The binder covered a surface of universal stress protein G from Rhodobacterales where a helix lies beside the C-terminal strand. The helix and strand present a largely hydrophobic patch bordered by basic side chains, and the strand offers backbone for pairing. The structures and outcomes described here were all computed, and none was measured.

Target sequence: MFSHIMIPVDIHLPPEIRKALDVAAQMARWQNARITIVSVTGTQPGDVTHSDAKISTELQAIVDQLTEQSGSEVSARNIHSVDVAAEVDGDLTRAAEEIGADLIVVGTHAPRITDHIFSSHAGYLAKHAKVSVFVVR

Starting minibinder, 66 residues: QYTIEEAIELADKVGYKKNSILIVDKDGNVQILPPDMSEKEALKDILKILDSSKPPPIVIADLEDN

Predicted structure:
């Protein structure tokens, strides 16, 4: 039985995460689990493609959708990273431990920059975190 | 040990099938479950697998329609 589901999200590629969101909401409903969505964004000048206000707005829209679908408590966290490619594995693992997540639901889909990033990071999380990982393709 | 990237590569080697559930254990052994169940039934089975295994395996499910 799971009590807290973490969902890594990439706000730049909503279609790829939509299936993972729907799946996680259904699992949360069945398990009476909380949901935390986590985004990781770069702080380097070339890495910032959205303003903080736009990021917050998009995360809140996902929170509202998941709250309605799951009937559960849903939260959002954005993590600022100096080098996303190098740090996202550690950032996601630390976030899962900090919030007490016991399940990670991560979306992956052909052939996107996000697919490469999340595929590698889900593998790192499964190997190094004491948390269950479900990869939705 | 193995990563999720390695598990995805293994899934690609053994063939891609819609609505397949791939289970990769800690030793890299791959088990593919048949696609004869509804998405809801598959998700319930996935939850049981994720909850019952120690250490938890990596579970990959291709749940797109068709």
């Amino acid at each position: 039985m799971f009590s807290h589901i973490m969902i890594p999200v990439d706000i730049h590629l909503p279609p790829e995460i939509r299936k993972a969101l729907d799946v996680a909401a259904q699992m949360a409903r069945w398990q009476n689990a909380r949901i935390t969505i986590v985004s990781v964004t770069g702080t380097q000048p070339g890495d910032v493609t959205h303003s903080d206000a736009k990021i917050s707005t998009e995360l809140q829209a996902i929170v509202d959708q998941l709250t309605e679908q799951s009937g559960s408590e849903v939260s959002a966290r954005n993590i600022h990273s100096v080098d996303v490619a190098a740090e996202v594995d550690g950032d996601l693992t630390r976030a899962a431990e900090e919030i007490g997540a016991d399940l990670i639901v991560v979306g992956t889909h052909a052939p996107r920059i996000t697919d490469h990033i999340f595929s590698s990071h889900a593998g790192y999380l499964a190997k190094h975190a004491k948390v269950s990982v479900f990869v939705v393709r | 040990q193995y990563t999720i990237e390695e598990a995805i590569e293994l899934a690609d080697k053994v063939g891609y099938k819609k609505n397949s559930i791939l289970i990769v254990d800690k030793d890299g052994n791959v088990q593919i479950l048949p696609p004869d169940m509804s998405e809801k039934e598959a998700l319930k089975d996935i939850l049981k697998i994720l909850d019952s295994s120690k250490p938890p395996p990596i579970v990959i499910a291709d749940l797109e329609d068709n």

The binder's second helix lay against the target's Phe2, Val23, Met27, Trp30 and Phe134, while its third strand paired with the target's Val135 and Arg137. Each design below carried mutations in the binder and was compared with the baseline, the best design up to that point.

Asp62, on the third strand, rested against the target's Arg137. With Asp62 to Asn, the predicted outcome for binding was essentially no change. The amide only grazed the arginine, suggesting that this contact contributed little in the starting design.

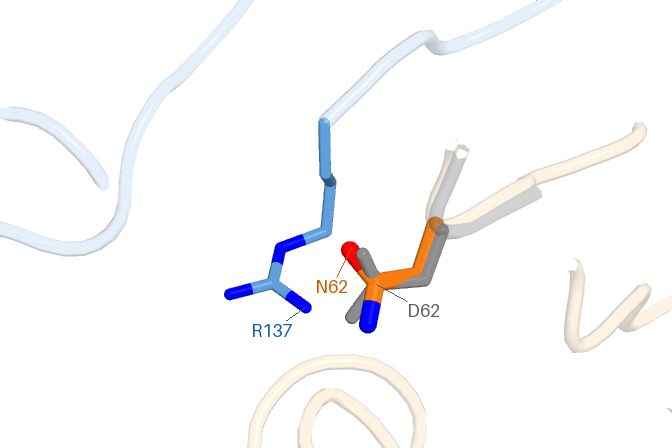
Asp62 to Asn, with the old side chain in gray, the new one in orange and the target's Arg137 in blue. These views use one predicted model apiece and draw its polar contacts as dashes; the text goes by what most predictions agree on, which may be fewer bonds.

Asp62 to Glu lengthened the same side chain beside Arg137. This variant was expected to keep about the baseline's affinity. Glutamate lay against the arginine as aspartate had, so the extra reach apparently added nothing, and Asp62 stayed.

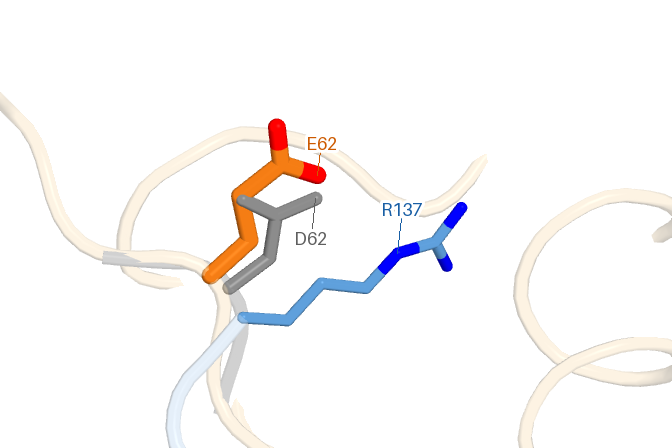
Asp62 to Glu beside the target's Arg137.

Glu39 to Arg reversed the charge of a second-helix residue that formed a salt bridge with the target's Lys19. The model suggested that this left affinity higher than before, and it became the baseline. Arg39 only brushed the target's Lys19, Asp22 and Val23, and the binder's Lys18 now sat near the like charge of Lys19. These contacts do not explain the gain.

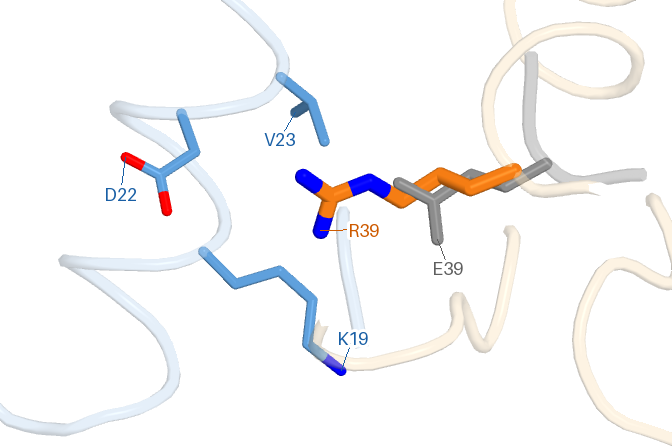
Glu39 to Arg with the target's Lys19, Asp22 and Val23.

Leu47 to Ile came with Pro57 to Leu. Leu47 sat against the target's Phe2, Met27, Trp30 and Gln31, while Pro57, on the third strand, hardly reached its Val133. The pair was predicted to make the binder more potent at binding, and both were carried forward. Ile47 kept the same neighbors, and the backbone of Leu57 hydrogen-bonded to the target's Ser132 and Val133. Proline has no amide hydrogen, so replacing it plausibly extended the strand pairing, although neither mutation was tested alone.

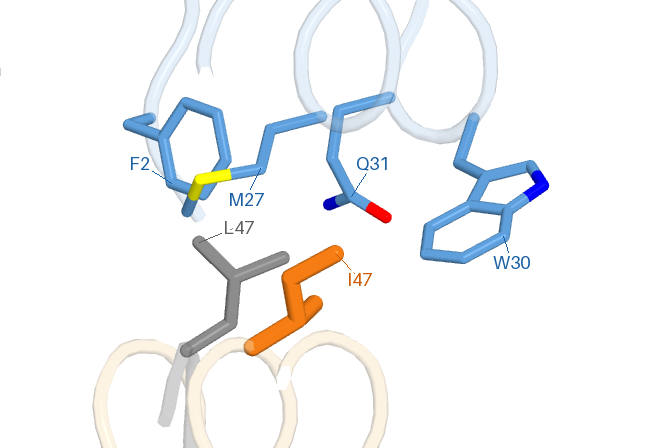
Leu47 to Ile among the target's Phe2, Met27, Trp30 and Gln31.

Asp51 to Glu was combined with Val59 to Ile. Asp51 hydrogen-bonded to the backbone of the target's Met1, and Val59 paired with its Val133 and Val135 while touching Phe134. In the prediction, this binder performed like the baseline, and neither mutation was kept. Glu51 exchanged its hydrogen bond for one to the target's Gln31, perhaps an even trade, and Ile59 reproduced valine's contacts.

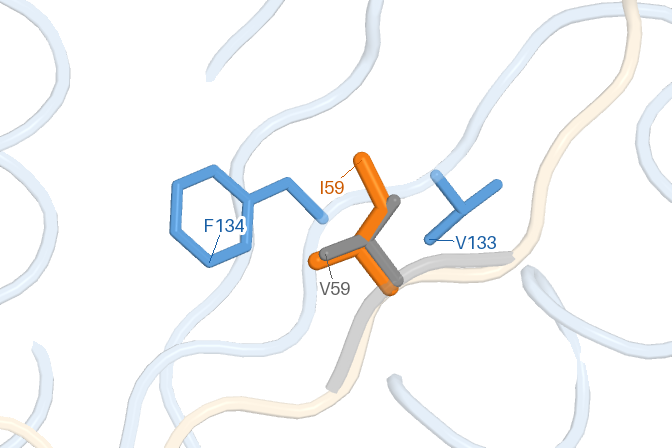
Val59 to Ile beside the target's Val133 and Phe134.

Leu50 to Val shortened a second-helix side chain that touched the target's Phe2 and Leu103. Were the binder to take it on, the computed result would be a loss of binding. Val50 reached only Phe2, and the binder's Leu43 lost contact with the target's Gln26 and Met27. Leucine's length probably helped seat the helix, and new polar contacts elsewhere did not compensate.

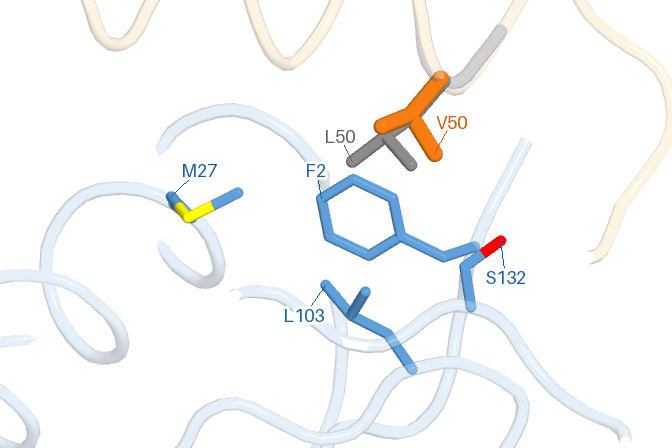
Leu50 to Val with the target's Phe2, Met27, Leu103 and Ser132.

Leu50 to Val was then paired with Leu63 to His. Leu63, in the loop after the third strand, hydrogen-bonded through its backbone to the target's Lys19 and Arg137. The predicted outcome was a steep decline. The binder could not be placed reliably, leaving no contacts to interpret. Since Val50 alone cost less, histidine probably added to the damage.

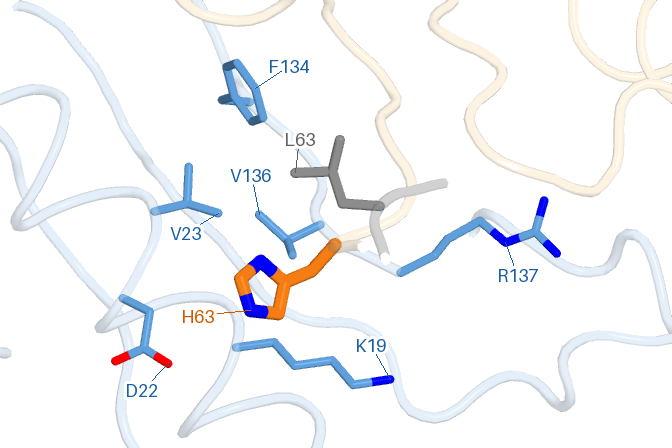
Leu63 to His near the target's Lys19, Val23, Phe134 and Arg137.

Ile8 to Lys accompanied Leu63 to Val. Ile8, on the first helix, touched the target's Ile113, Ile117 and Phe118, while Leu63 made the backbone bonds just described. This variant was expected to lose affinity. Val63 kept those bonds and touched the target's Val136, but Lys8 gave up the hydrophobic contacts and lay near its Arg137. Charge repulsion is a reasonable suspect, though the two mutations cannot be separated.

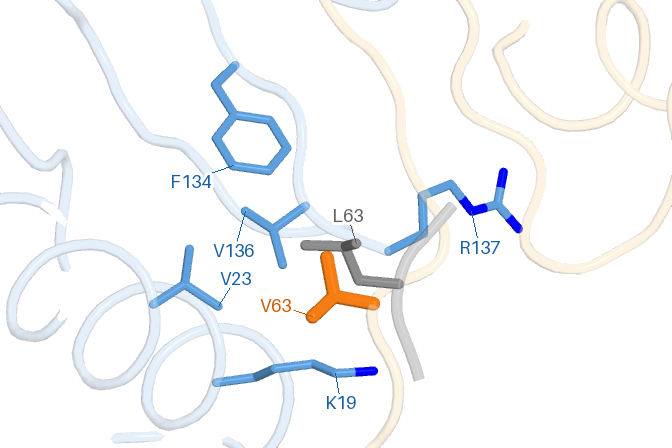
Leu63 to Val with the target's Lys19, Val136 and Arg137.

Ala11 to Phe enlarged a first-helix residue that had only skimmed the target's Ile113. The model put affinity far higher than before, and this design became the baseline. Phe11 lay against the target's Arg137, which also gained a salt bridge with the binder's Asp62. Aromatic rings associate well with guanidinium groups, and this one may have held the arginine in place for its acidic partner.

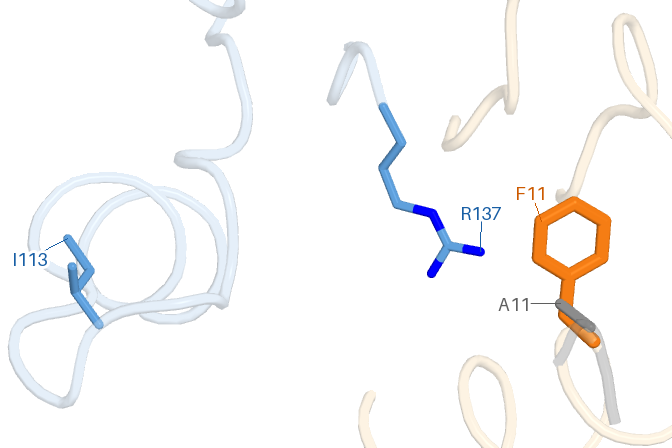
Ala11 to Phe with the target's Ile113 and Arg137.

Phe11 to Ala, together with Val59 to Ile, altered the residues touching the target's Arg137 and Phe134, respectively. The binder bearing both underperformed the baseline in the prediction. Ala11 scarcely reached the arginine, whereas Ile59 preserved the strand contacts. Isoleucine had been tolerated in an earlier pair, so the missing ring was the likelier cause.

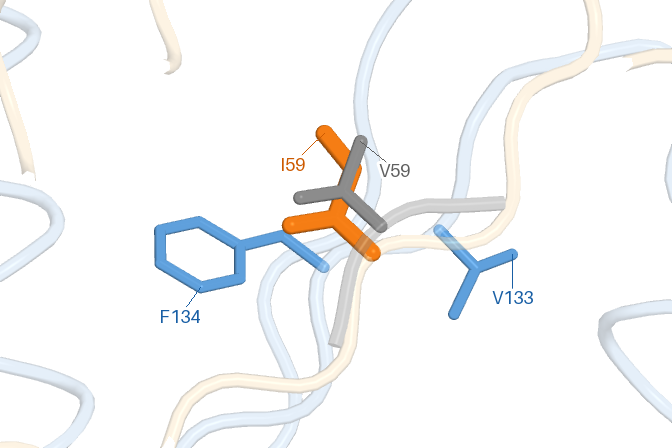
Val59 to Ile against the target's Val133 and Phe134.

Ile47 to Leu was joined by Pro56 to Phe. Ile47 occupied the patch around the target's Met27 and Trp30, and Pro56, in the loop before the third strand, touched its Lys130 and Val131. Taking on both would, by the calculation, bring a large loss of binding. Leu47 kept the same partners, but Phe56 contacted only Lys130, and the binder's Leu43 came away from Met27. The loop may have needed proline's rigidity, or the helix may have fitted better with isoleucine.

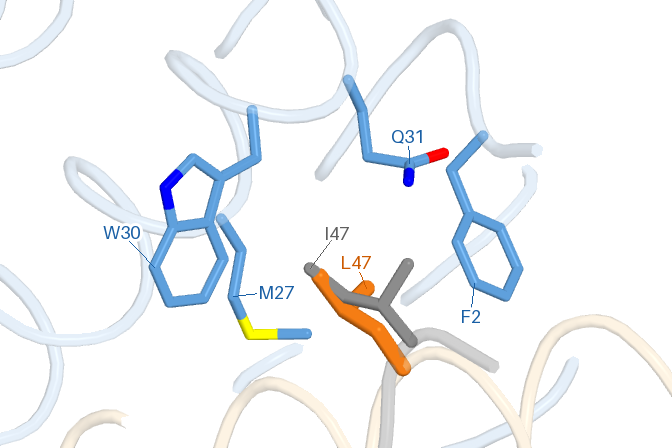
Ile47 to Leu among the target's Phe2, Met27, Trp30 and Gln31.

Leu63 to Phe replaced a side chain that by now rested on the target's Val23. The computed outcome for binding was a decline. Phe63 retained that contact and the backbone bonds and also reached the target's Phe134, but the binder's Arg39 lost its own contact with Val23. The ring may have crowded this corner of the interface.

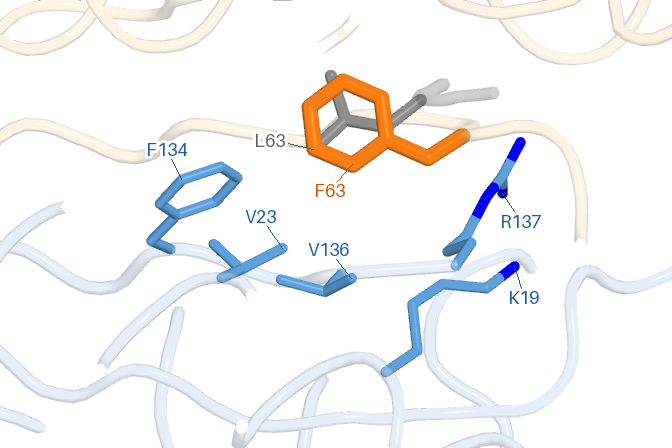
Leu63 to Phe with the target's Lys19, Val23, Phe134 and Arg137.

Ile8 to Met changed a residue that, in this baseline, merely grazed the target's Arg137. The variant was predicted to lose affinity. Met8 made only glancing contact with the target's Thr108 and Arg137, and the salt bridge from the binder's Glu5 to the target's Lys127 disappeared. The effect may have been indirect, through the positioning of the first helix.

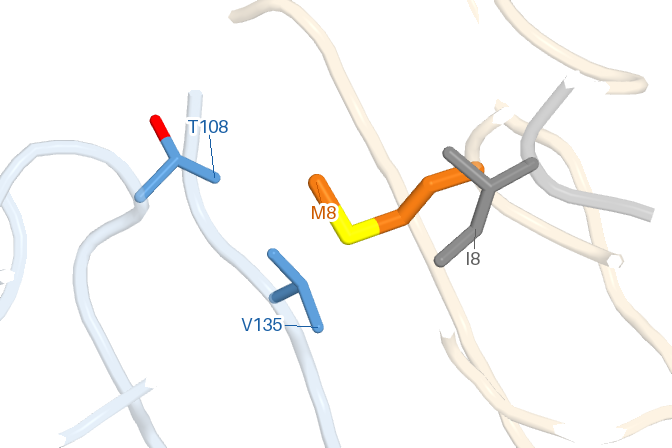
Ile8 to Met near the target's Thr108 and Val135, with the old binder laid onto the new pose.

Leu33 to Met was tried with Asp51 to Ser. Leu33, on the second strand, had no consistent target contact, and Asp51 bonded to the backbone of the target's Met1. The pair was modelled as rendering the binder less potent at binding. Met33 still found no stable partner, and Ser51 bonded to Met1 through its own backbone. The binder's Arg39 traded the target's Val23 for a salt bridge with Asp22, and the first helix gained contact with the target's Phe118. None of this clearly accounts for the loss.

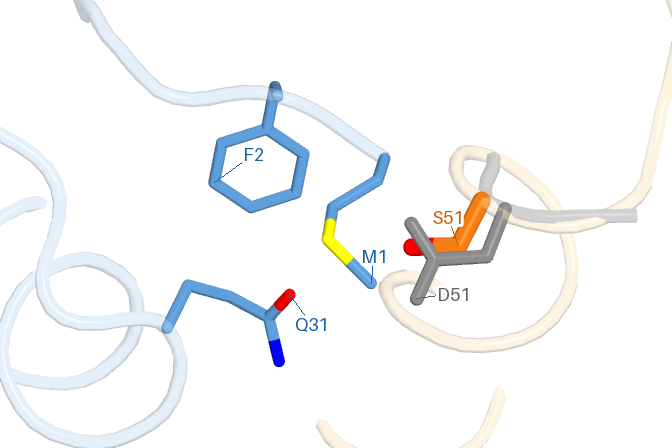
Asp51 to Ser with the target's Met1, Phe2 and Gln31.

Ile47 to Lys and Leu63 to Phe changed the residues lying on the target's Trp30 patch and Val23, respectively. This binder fell far short of the baseline in predicted binding. Lys47 hydrogen-bonded to the target's Gln31, but both it and the binder's Leu50 lost the target's Phe2, while Phe63 kept leucine's contacts. The drop exceeded that for Phe63 alone, probably reflecting the cost of a charge in a hydrophobic patch.

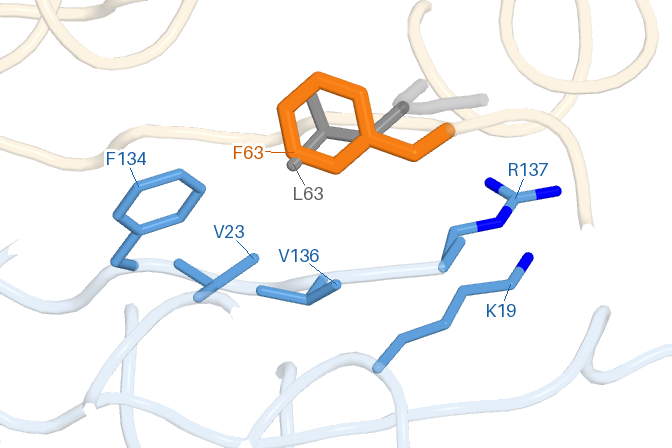
Leu63 to Phe near the target's Lys19, Val23 and Arg137.

Leu43 to Gln put a polar group where the second helix met the target's Val23, Gln26, Met27, Trp30 and Phe134. Were the binder to adopt it, the expected result would be little change in binding, so leucine stayed. Gln43 lost Gln26 and Phe134 but kept the other partners and hydrogen-bonded to the backbone of Val23, which may have offset the lost packing.

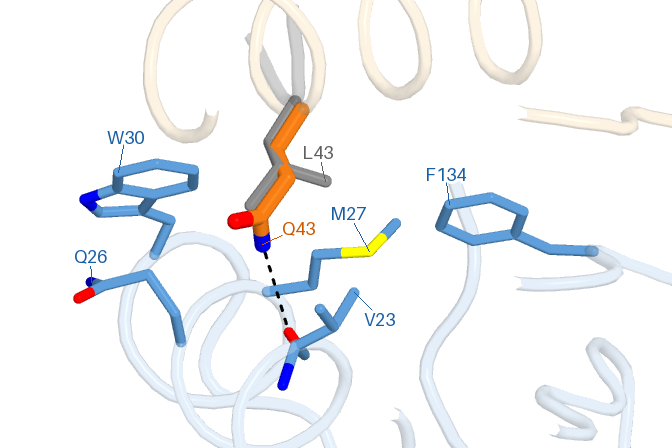
Leu43 to Gln among the target's Val23, Gln26, Met27, Trp30 and Phe134.

Arg39 to Phe and Leu63 to Phe replaced two residues that both touched the target's Val23. The predicted outcome was a large decline. Both rings contacted Val23, and Phe63 reached the target's Phe134, but the binder's Leu43 lost Val23. As this was worse than Phe63 alone, two rings may have overfilled the space, or arginine's charge may have been useful near the target's Asp22.

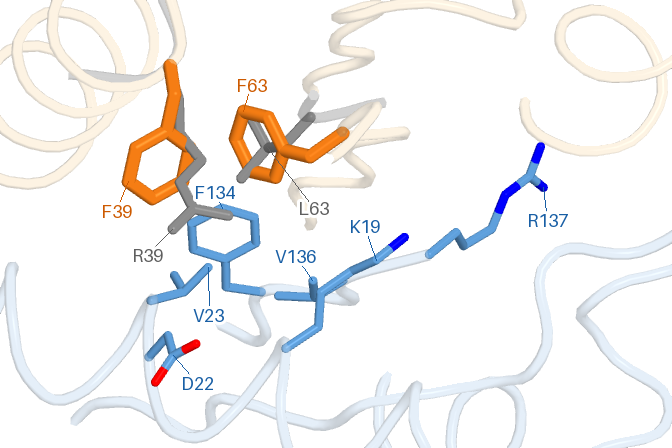
Arg39 to Phe and Leu63 to Phe with the target's Lys19, Asp22, Val23 and Phe134.

The best design overall carried Ala11 to Phe, Glu39 to Arg, Leu47 to Ile and Pro57 to Leu. It ranked far above the start in predicted binding, with a confidently modelled interface.

Final sequence: QYTIEEAIELFDKVGYKKNSILIVDKDGNVQILPPDMSRKEALKDIIKILDSSKPPLIVIADLEDN

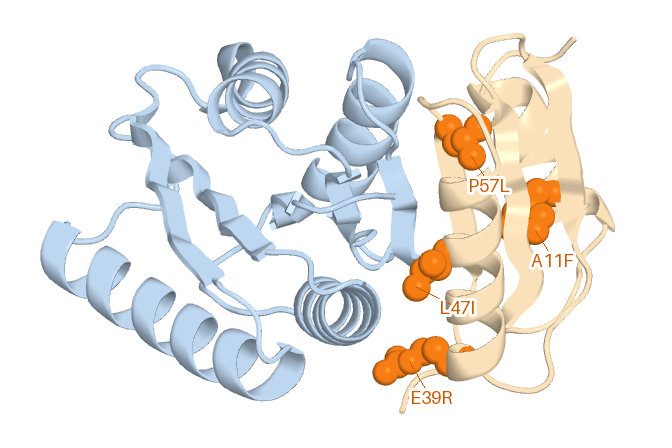
The final complex, with the target in pale blue, the binder in pale orange and the side chains that differ from the start as orange spheres.

For this target, the predictions favored a binder that paired with the C-terminal strand while covering the adjacent hydrophobic patch. Binder residues 57, 59, 61 and 63 supplied the backbone bonds, with position 57 probably best free of proline. On the second helix, the favored side chains were aliphatic: isoleucine at 47 against the target's Phe2 and Trp30, and a leucine at 50 long enough to reach its Leu103. Position 43 accepted leucine or glutamine, and arginine was preferred at 39. The largest gain from a single mutation came from an aromatic ring at 11 against the target's Arg137, with the binder's Asp12 and Asp62 providing salt bridges.

The predictions argued against shortening Leu50, replacing Ile8 with methionine and enlarging Leu63 to phenylalanine. On the weaker evidence of paired mutations, they also disfavored lysine at 8 or 47, phenylalanine at 39 or 56, and histidine at 63.